Designing a nanobody against a DNA-formamidopyrimidine glycosylase family protein

Exposed backbone, greasy side chains and charged groups lie side by side at this site on a DNA-formamidopyrimidine glycosylase family protein from Chitinophagaceae. A binder must cover the nonpolar surface without leaving polar groups stripped of water and unpartnered.

Target sequence: MPEGPSIIILKELLLPFKNRKVMAASGYAKIDIKNLLNKKITDIKSWGKHTLICFNGFTIRIHLMMFGSYRINEEKEKANPTLRLEFSKGERINFYTCAVKILEEPLDDI

Starting nanobody: QVQLQESGGGLVQAGGSLRLSCAASGRTSSIKAMGWFRQAPGKEREFVAAIFWINGYTYDADSVKGRFAISRDNAKNTVYLQMNSLKPEDTAVYYCAADRGNRYTILSEYYDYWGQGTQVTVSS

Backbone model:
Amino acid sequence: MPEGPSIIILKELLLPFKNRKVMAASGYAKIDIKNLLNKKITDIKSWGKHTLICFNGFTIRIHLMMFGSYRINEEKEKANPTLRLEFSKGERINFYTCAVKILEEPLDDI
Amino acid sequence: QVQLQESGGGLVQAGGSLRLSCAASGRTSSIKAMGWFRQAPGKEREFVAAIFWINGYTYDADSVKGRFAISRDNAKNTVYLQMNSLKPEDTAVYYCAADRGNRYTILSEYYDYWGQGTQVTVSS
């Protein structure tokens, strides 16, 4: 399971997306993806084995598990993302084979 | 291919209403969303409203929320934009657009098919 350095590396790669708005969203994750549209990322955090993409009022929790992967500004061939977030200027974050959940509690309490 | 034809534009006084229509024809079975964008002279094209086929979800830009409503004729590939409480700043060419991707988006770059536009002019 990815822990420590690989979780820190993903957090660092995602930090440039802080304060960016989600302009398109798609994927097969069992969350209400339409609610991500036009929402601004307020912070990127790591927590144990999880990466947290924070918004005002909710957080996307990503767990890579054993087989999860990600691509930033590129796509994995022949794979449908669990969650794909797109931003202005063609920038995007793709998560593959990840556990994805929405946390609706204020993250300061977690 | 897909062709989009807007209608319903015109001149209206501030506080008035208009209803725009956009009829899609051609290979319409591939359409997954339709939306409205607008462009005022000297400004960038901006998102107005969209409706997504998969669940009927509608999304309105903040500048028009509560005043404009997008809807779809369930029997046809036609969408409408009901525009109420119009203001002079709503003056623009309004474009209908269609997206074939399975996604929620307000980015104009993802809409592959565009109508010719219809002028809406709101006088004070």
């Amino acid at each position: 399971m990815p822990e420590g350095p690989s979780i820190i590396i993903l957090k660092e790669l995602l930090l440039p997306f802080k304060n960016r708005k989600v302009m398109a969203a798609s994927g097969y994750a069992k969350i209400d993806i339409k609610n991500l549209l036009n929402k601004k990322i307020t912070d990127i955090k790591s927590w144990g084995k999880h990466t947290l993409i924070c918004f005002n009022g909710f957080t996307i929790r990503i767990h890579l598990m054993m087989f999860g992967s990600y691509r930033i500004n590129e796509e994995k061939e022949k794979a449908n993302p669990t969650l794909r977030l797109e931003f202005s200027k063609g920038e995007r974050i793709n998560f593959y084979t990840c556990a994805v959940k929405i946390l609706e509690e204020p993250l300061d309490d977690i | 291919q897909v062709q989009l034809q807007e209608s319903g534009g015109g001149l209206v006084q501030a506080g008035g209403s208009l209803r725009l229509s956009c009829a899609a024809s051609g290979r319409t079975s591939s359409i997954k969303a339709m939306g409205w964008f607008r462009q005022a002279p000297g400004k960038e094209r901006e998102f107005v409203a969209a409706i997504f086929w998969i669940n009927g979800y509608t999304y309105d830009a903040d500048s028009v929320k509560g005043r404009f409503a997008i809807s779809r004729d369930n029997a046809k590939n036609t969408v409408y934009l009901q525009m109420n409480s119009l203001k002079p700043e709503d003056t623009a060419v309004y474009y209908c657009a269609a997206d074939r991707g399975n996604r929620y988006t307000i980015l104009s770059e993802y809409y592959d098919y565009w109508g010719q536009g219809t002028q809406v002019t709101v006088s004070s």

Every structure here is a model, and each gain, loss or tie in binding is computed rather than measured. Numbering is sequential along each chain, not by an antibody scheme.

Initially, the binder's CDR2 loop rests Tyr57 on target Lys34, and Tyr59 on Leu37 and Asn38. Its CDR3 loop hydrogen-bonds to the backbone of a target strand at Met23 and Ala25. Mutations are always in the binder, and each design is built on, and compared with, the best design so far.

Problem 1. What happens on changing Tyr57 to Glu and Tyr104 to Trp? Solution. The pair is predicted to be tolerated, without gain, and is not kept. Glu57 forms a salt bridge with target Lys34 but approaches the like-charged Asp32, which may offset it. Trp104 keeps the backbone hydrogen bond to Ala25 and stays against Lys34, exchanging Ile33 for Leu37.

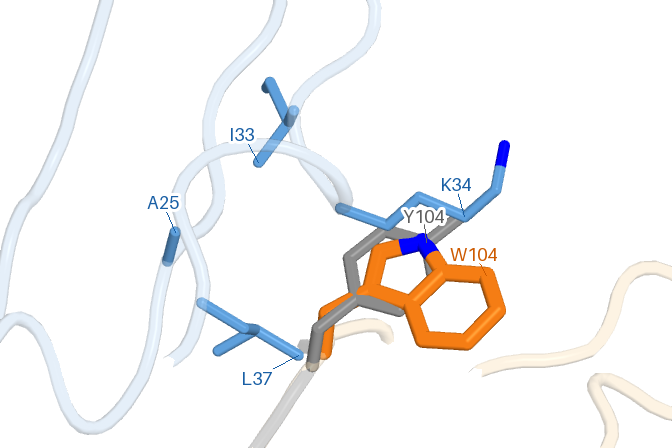
Tyr104 to Trp beside Ala25, Ile33, Lys34 and Leu37, with the old side chain gray, the new orange and target residues blue. Dashes in these pictures mark polar contacts in a single prediction; some don't hold up in repeat predictions, and the text doesn't count them.

Problem 2. How do Tyr57 to Gly and Ile106 to Phe fare? Solution. Predicted binding is about unchanged, so the starting design stays. Gly57 only grazes target Lys34. Phe106 covers Met23, Leu37 and Asn38 as isoleucine did, but loses the backbone bond to Met23. Neither original side chain appears essential.

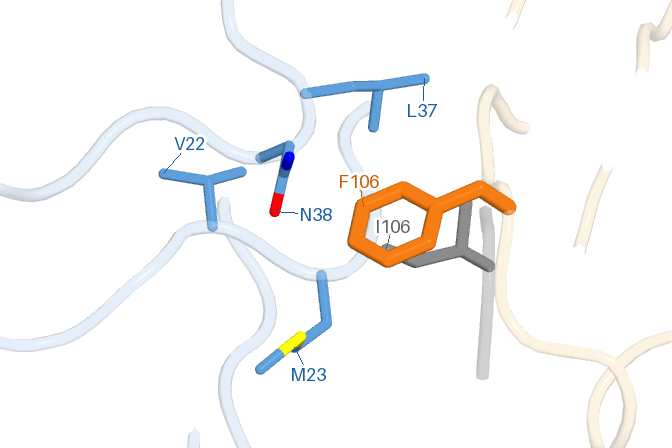
Ile106 to Phe near target Met23, Leu37 and Asn38.

Problem 3. What does Leu107 to Phe do in CDR3? Solution. It is predicted to boost binding and is carried forward. Leucine touched target Met23; the ring also reaches Asn38, while binder Tyr104 gains Leu37 and Tyr110 gains Met23. Broader packing seems to outweigh the loss of hydrogen bonds from Tyr59 to Asn38 and from Ile106 to Met23.

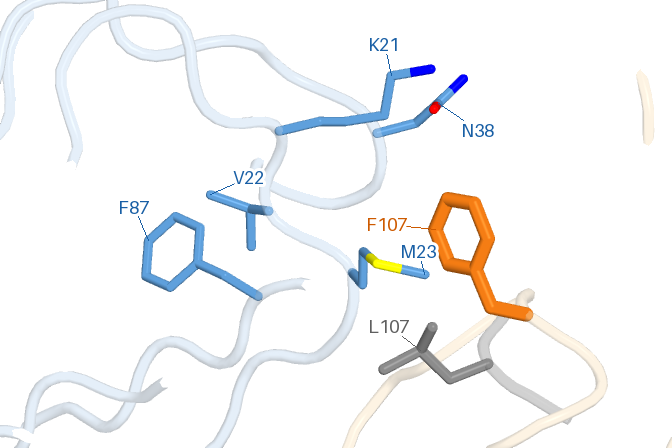
Leu107 to Phe among target Lys21, Met23 and Asn38.

Problem 4. What follows from Tyr110 to Asn in CDR3? Solution. This is expected to hurt greatly and is dropped. Tyrosine lay on target Met23 and Ala24, and the mutant yields no reliable model of the complex. A short polar amide probably covers this nonpolar patch poorly.

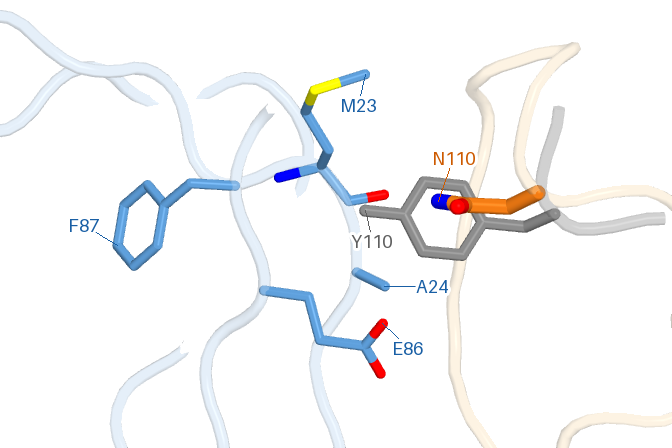
Tyr110 to Asn near target Met23, Ala24 and Glu86.

Problem 5. What is the effect of Tyr104 to Phe? Solution. It is predicted to diminish binding, so tyrosine stays. Both rings meet target Ile33, Lys34 and Leu37, and the Ala25 backbone bond survives. Binder Phe107 loses Asn38, but the contacts do not explain why the hydroxyl matters.

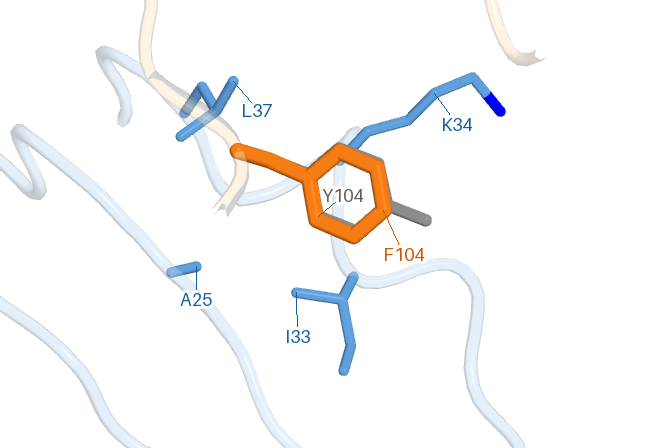
Tyr104 to Phe beside target Ile33, Lys34 and Leu37.

Problem 6. How does Thr105 to Leu affect the design? Solution. It is predicted to be severely damaging and is discarded. Threonine hydrogen-bonded to the target's Met23 backbone and sat against Ala24; the mutant cannot be placed with confidence. Leucine lacks the hydroxyl and may be too bulky so close to the strand.

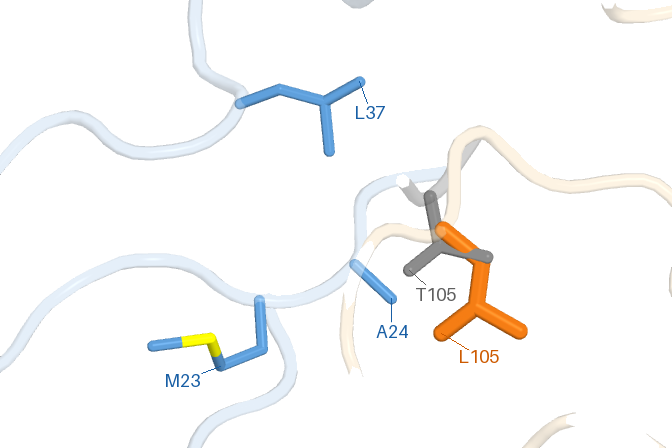
Thr105 to Leu near target Met23 and Ala24.

Problem 7. What about Tyr57 to Arg with Tyr104 to His? Solution. The pair is predicted to bind far worse and is set aside. No dependable binding mode emerges. Arginine could repel target Lys34, where Tyr57 rested, and histidine offers Ile33 and Leu37 less nonpolar surface. Either could be responsible.

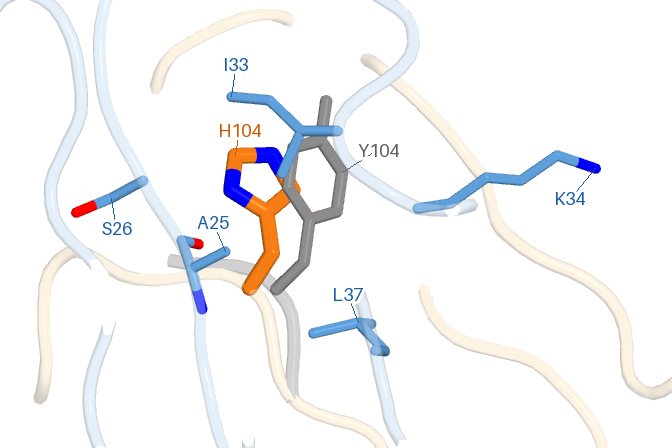
Tyr104 to His near target Ile33, Lys34 and Leu37.

Problem 8. What does Tyr104 to Trp do alone? Solution. It is expected to reduce affinity sharply and is not kept. Tyrosine's fit against target Ile33, Lys34 and Leu37 gives way to an uncertain arrangement. Tryptophan's predicted tolerance in design 1 came with Glu57 and Leu107, so it apparently depends on context.

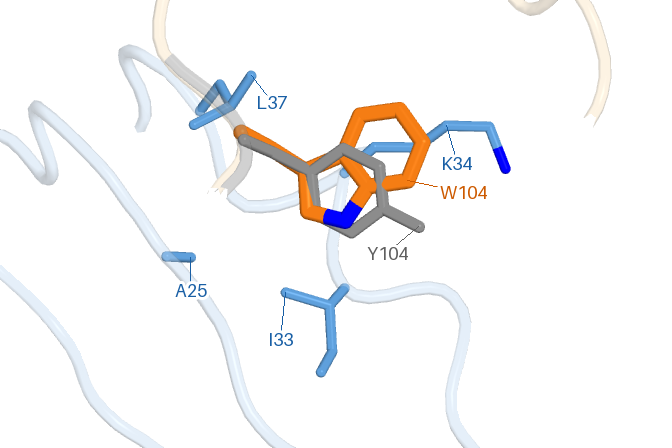
Tyr104 to Trp beside target Ala25, Ile33 and Leu37.

Problem 9. How do Arg103 to Met and Tyr104 to Phe combine? Solution. They are expected to hurt badly and are dropped, with no trustworthy pose. Arg103 only brushed target Ala24, Ala25, Ser26 and Glu86. Phe104 alone cost less, suggesting that arginine contributes, perhaps through attraction to Glu86.

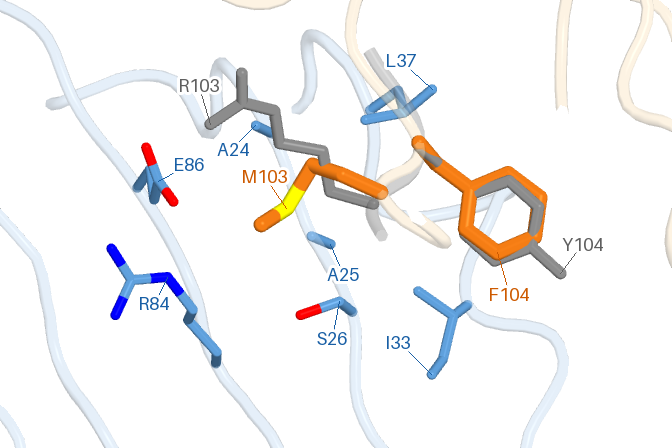
Arg103 to Met and Tyr104 to Phe near target Ala25, Ser26, Ile33 and Glu86.

Problem 10. What comes of Phe107 to Val? Solution. It is predicted to diminish binding greatly, so phenylalanine stays. The ring spanned target Met23 and Asn38, whereas the mutant finds no convincing placement. Valine is hydrophobic but probably too short.

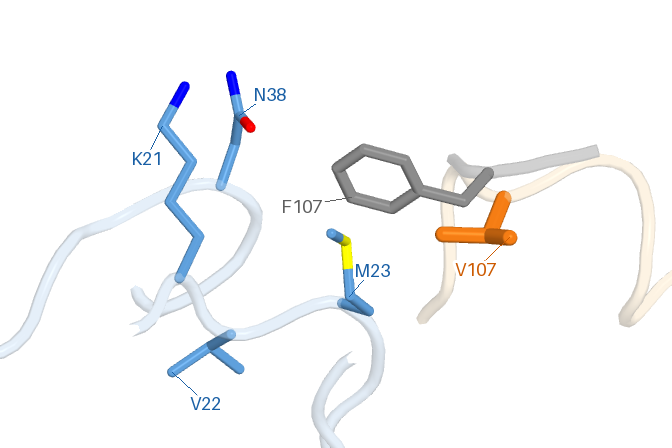
Phe107 to Val near target Met23 and Asn38.

Problem 11. How does Tyr104 to Asn fare? Solution. The design is predicted to bind much worse and is discarded. Its position on the target is unresolved. A small amide presumably cannot replace the ring against Ile33, Leu37 and the hydrocarbon stem of Lys34.

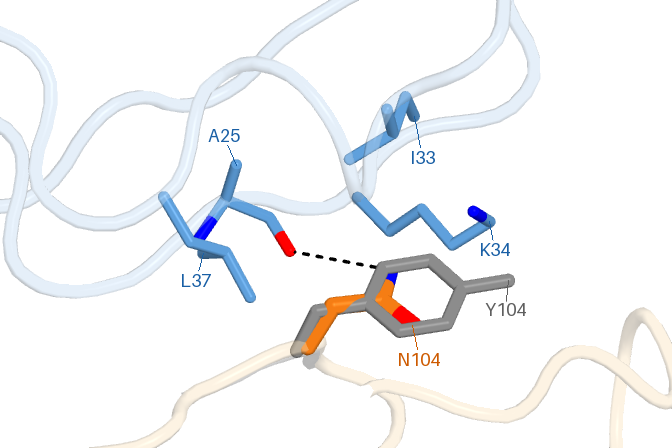
Tyr104 to Asn near target Ile33, Lys34 and Leu37.

Problem 12. What results from Phe107 to Tyr with Tyr110 to Met? Solution. The pair is predicted to be tolerated, leaving the best design so far in place. Tyr107 retains target Met23 and Asn38, adding a hydrogen bond to the latter. Met110 still covers Met23 and Ala24, suggesting that a flexible nonpolar chain can substitute for the ring here.

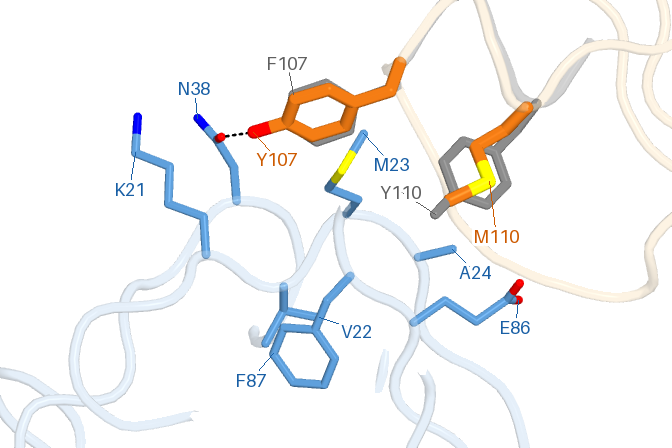
Phe107 to Tyr and Tyr110 to Met around target Met23, Ala24 and Asn38.

Problem 13. What does Tyr110 to Phe do? Solution. It is expected to enhance affinity and is carried forward. The ring keeps target Met23 and Ala24 and now lies against Glu86 too. Removing the hydroxyl may let it settle closer, with one less polar group to pull from water.

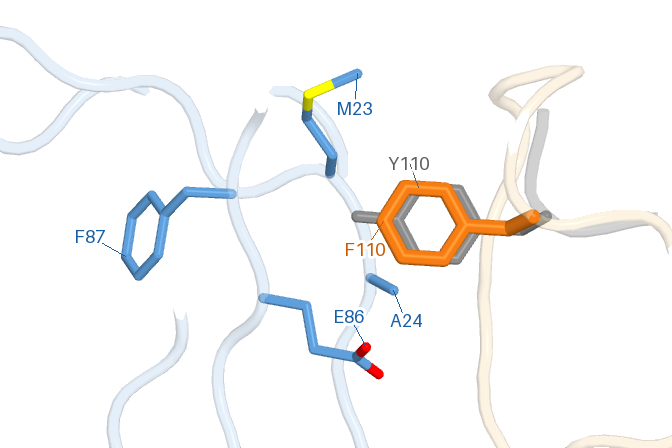
Tyr110 to Phe beside target Met23, Ala24 and Glu86.

Problem 14. What is the outcome of Tyr104 to Arg? Solution. It is predicted to be highly damaging and is dropped. Tyrosine lay against target Lys34 and Leu37; with arginine the model is unreliable. Losing the ring and placing positive charge beside lysine may both count against it.

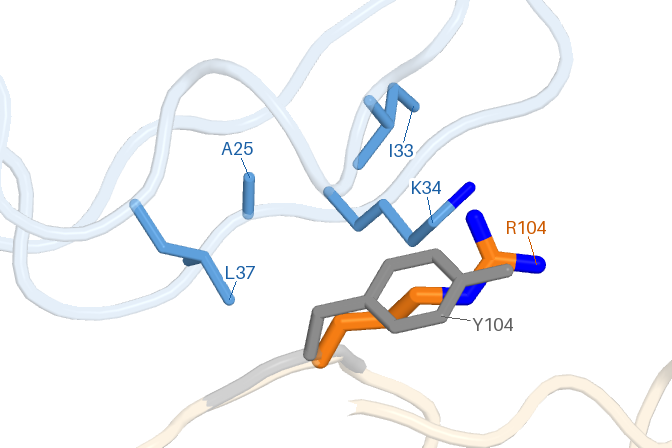
Tyr104 to Arg near target Lys34 and Leu37.

Problem 15. What happens with Tyr57 to Phe and Tyr104 to Glu? Solution. The pair is expected to reduce affinity and is not kept. Phe57 loses steady contact with target Lys34, which binder Tyr59 picks up. Glu104 keeps the Ala25 backbone bond but no longer rests on Lys34 or Leu37. Lost packing at either position could explain the decline.

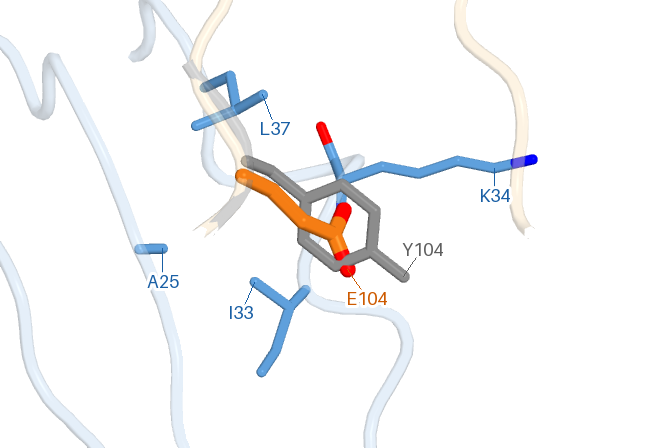
Tyr104 to Glu near target Ala25, Lys34 and Leu37.

Problem 16. How do Asn55 to Gly and Tyr57 to Asp fare in CDR2? Solution. Together they are predicted to be advantageous, and both are carried forward. Asp57 stays against target Lys34 and adds a salt bridge, without the approach to Asp32 seen for the longer Glu57. Position 55 makes no lasting contact before or after, but glycine may ease the loop's shape, so credit cannot be divided.

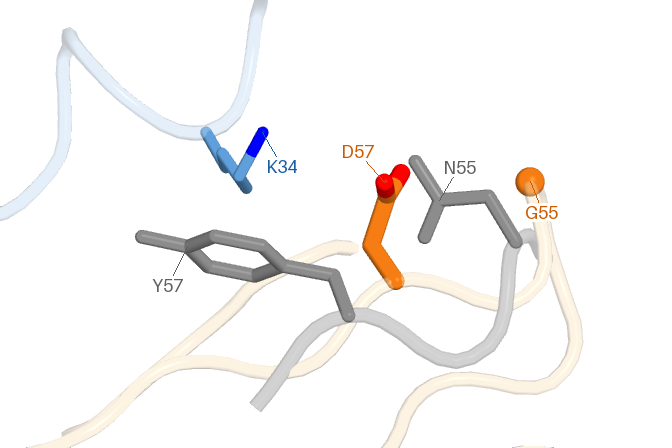
Asn55 to Gly and Tyr57 to Asp with target Lys34.

Problem 17. What does Phe107 to Leu do now? Solution. It is expected to hurt greatly, so phenylalanine stays. The ring covered target Lys21, Met23 and Asn38; leucine reaches only Met23, which binder Phe110 loses. Ile106 regains its Met23 backbone bond and Tyr59 bonds to the Leu37 backbone, but these apparently cannot replace the packing.

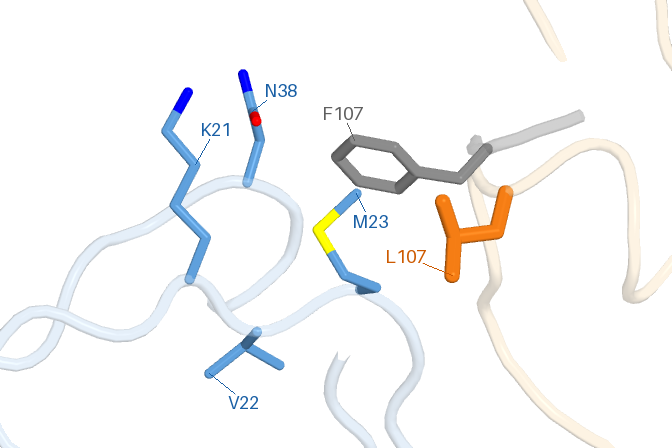
Phe107 to Leu among target Lys21, Met23 and Asn38.

Problem 18. What follows from Phe110 to Trp? Solution. The design is predicted to bind far worse and is discarded. Tryptophan retains target Met23 and Ala24, adds Phe87, and swaps packing on Glu86 for a hydrogen bond. These contacts do not explain the loss, though the larger ring may fit awkwardly.

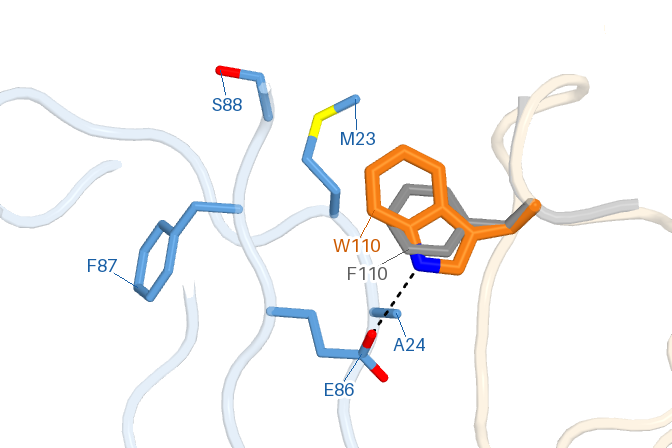
Phe110 to Trp beside target Met23, Ala24, Glu86 and Phe87.

Problem 19. What about Ile106 to Ser with Phe110 to Asn? Solution. The pair is predicted to diminish binding sharply and is dropped. Ser106 hydrogen-bonds to target Asn38, which isoleucine only skimmed, while binder Phe107 loses that residue. Asn110 scarcely reaches Met23, Ala24 and Glu86, where the ring had rested. Design 4 suggests that asparagine could account for much of the loss.

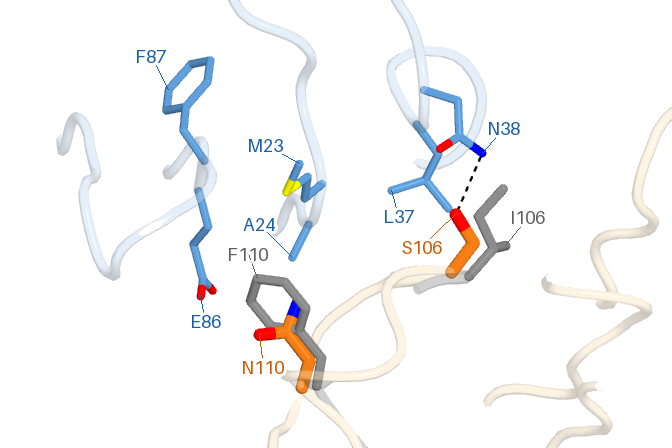
Ile106 to Ser and Phe110 to Asn near target Met23, Ala24, Asn38 and Glu86.

The best overall is design 16, which carries Asn55 to Gly, Tyr57 to Asp, Leu107 to Phe and Tyr110 to Phe. It is predicted to bind far better than the starting nanobody, with a confidently modelled interface.

Final sequence: QVQLQESGGGLVQAGGSLRLSCAASGRTSSIKAMGWFRQAPGKEREFVAAIFWIGGDTYDADSVKGRFAISRDNAKNTVYLQMNSLKPEDTAVYYCAADRGNRYTIFSEFYDYWGQGTQVTVSS

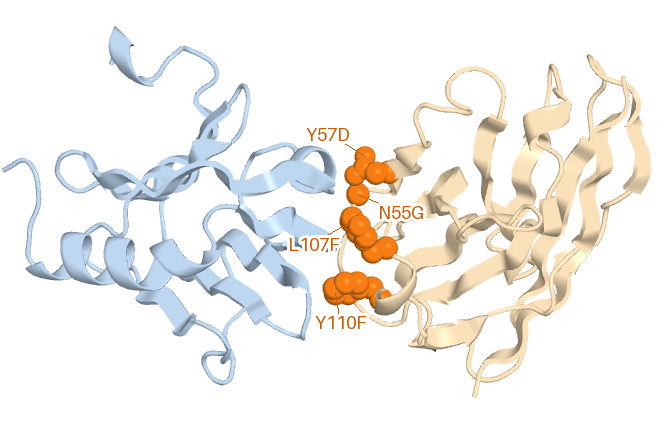
The whole final complex, with the target pale blue, the binder pale orange and side chains that differ from the start as orange spheres.

The predictions favor a binder whose CDR3 pairs with the target strand and covers the surface on either side. Tyr104 bonds to the Ala25 backbone and lies against Ile33, Lys34 and Leu37, while the small hydroxyl side chain of Thr105 suits the Met23 backbone. Position 107 needs an aromatic ring across Lys21, Met23 and Asn38, and position 110 a medium-sized nonpolar group, best phenylalanine, over Met23, Ala24 and Glu86. Around these, binder Tyr59 rests on Lys34 and Leu37, Arg103 pairs with Glu86, and Asp57, tested only with Gly55, pairs with Lys34.

The predictions argue against replacing Tyr104, placing leucine at 105, shrinking 107, using asparagine or tryptophan at 110, or bringing positive charge near target Lys34. In these models, an added hydrogen bond does not make up for lost ring packing.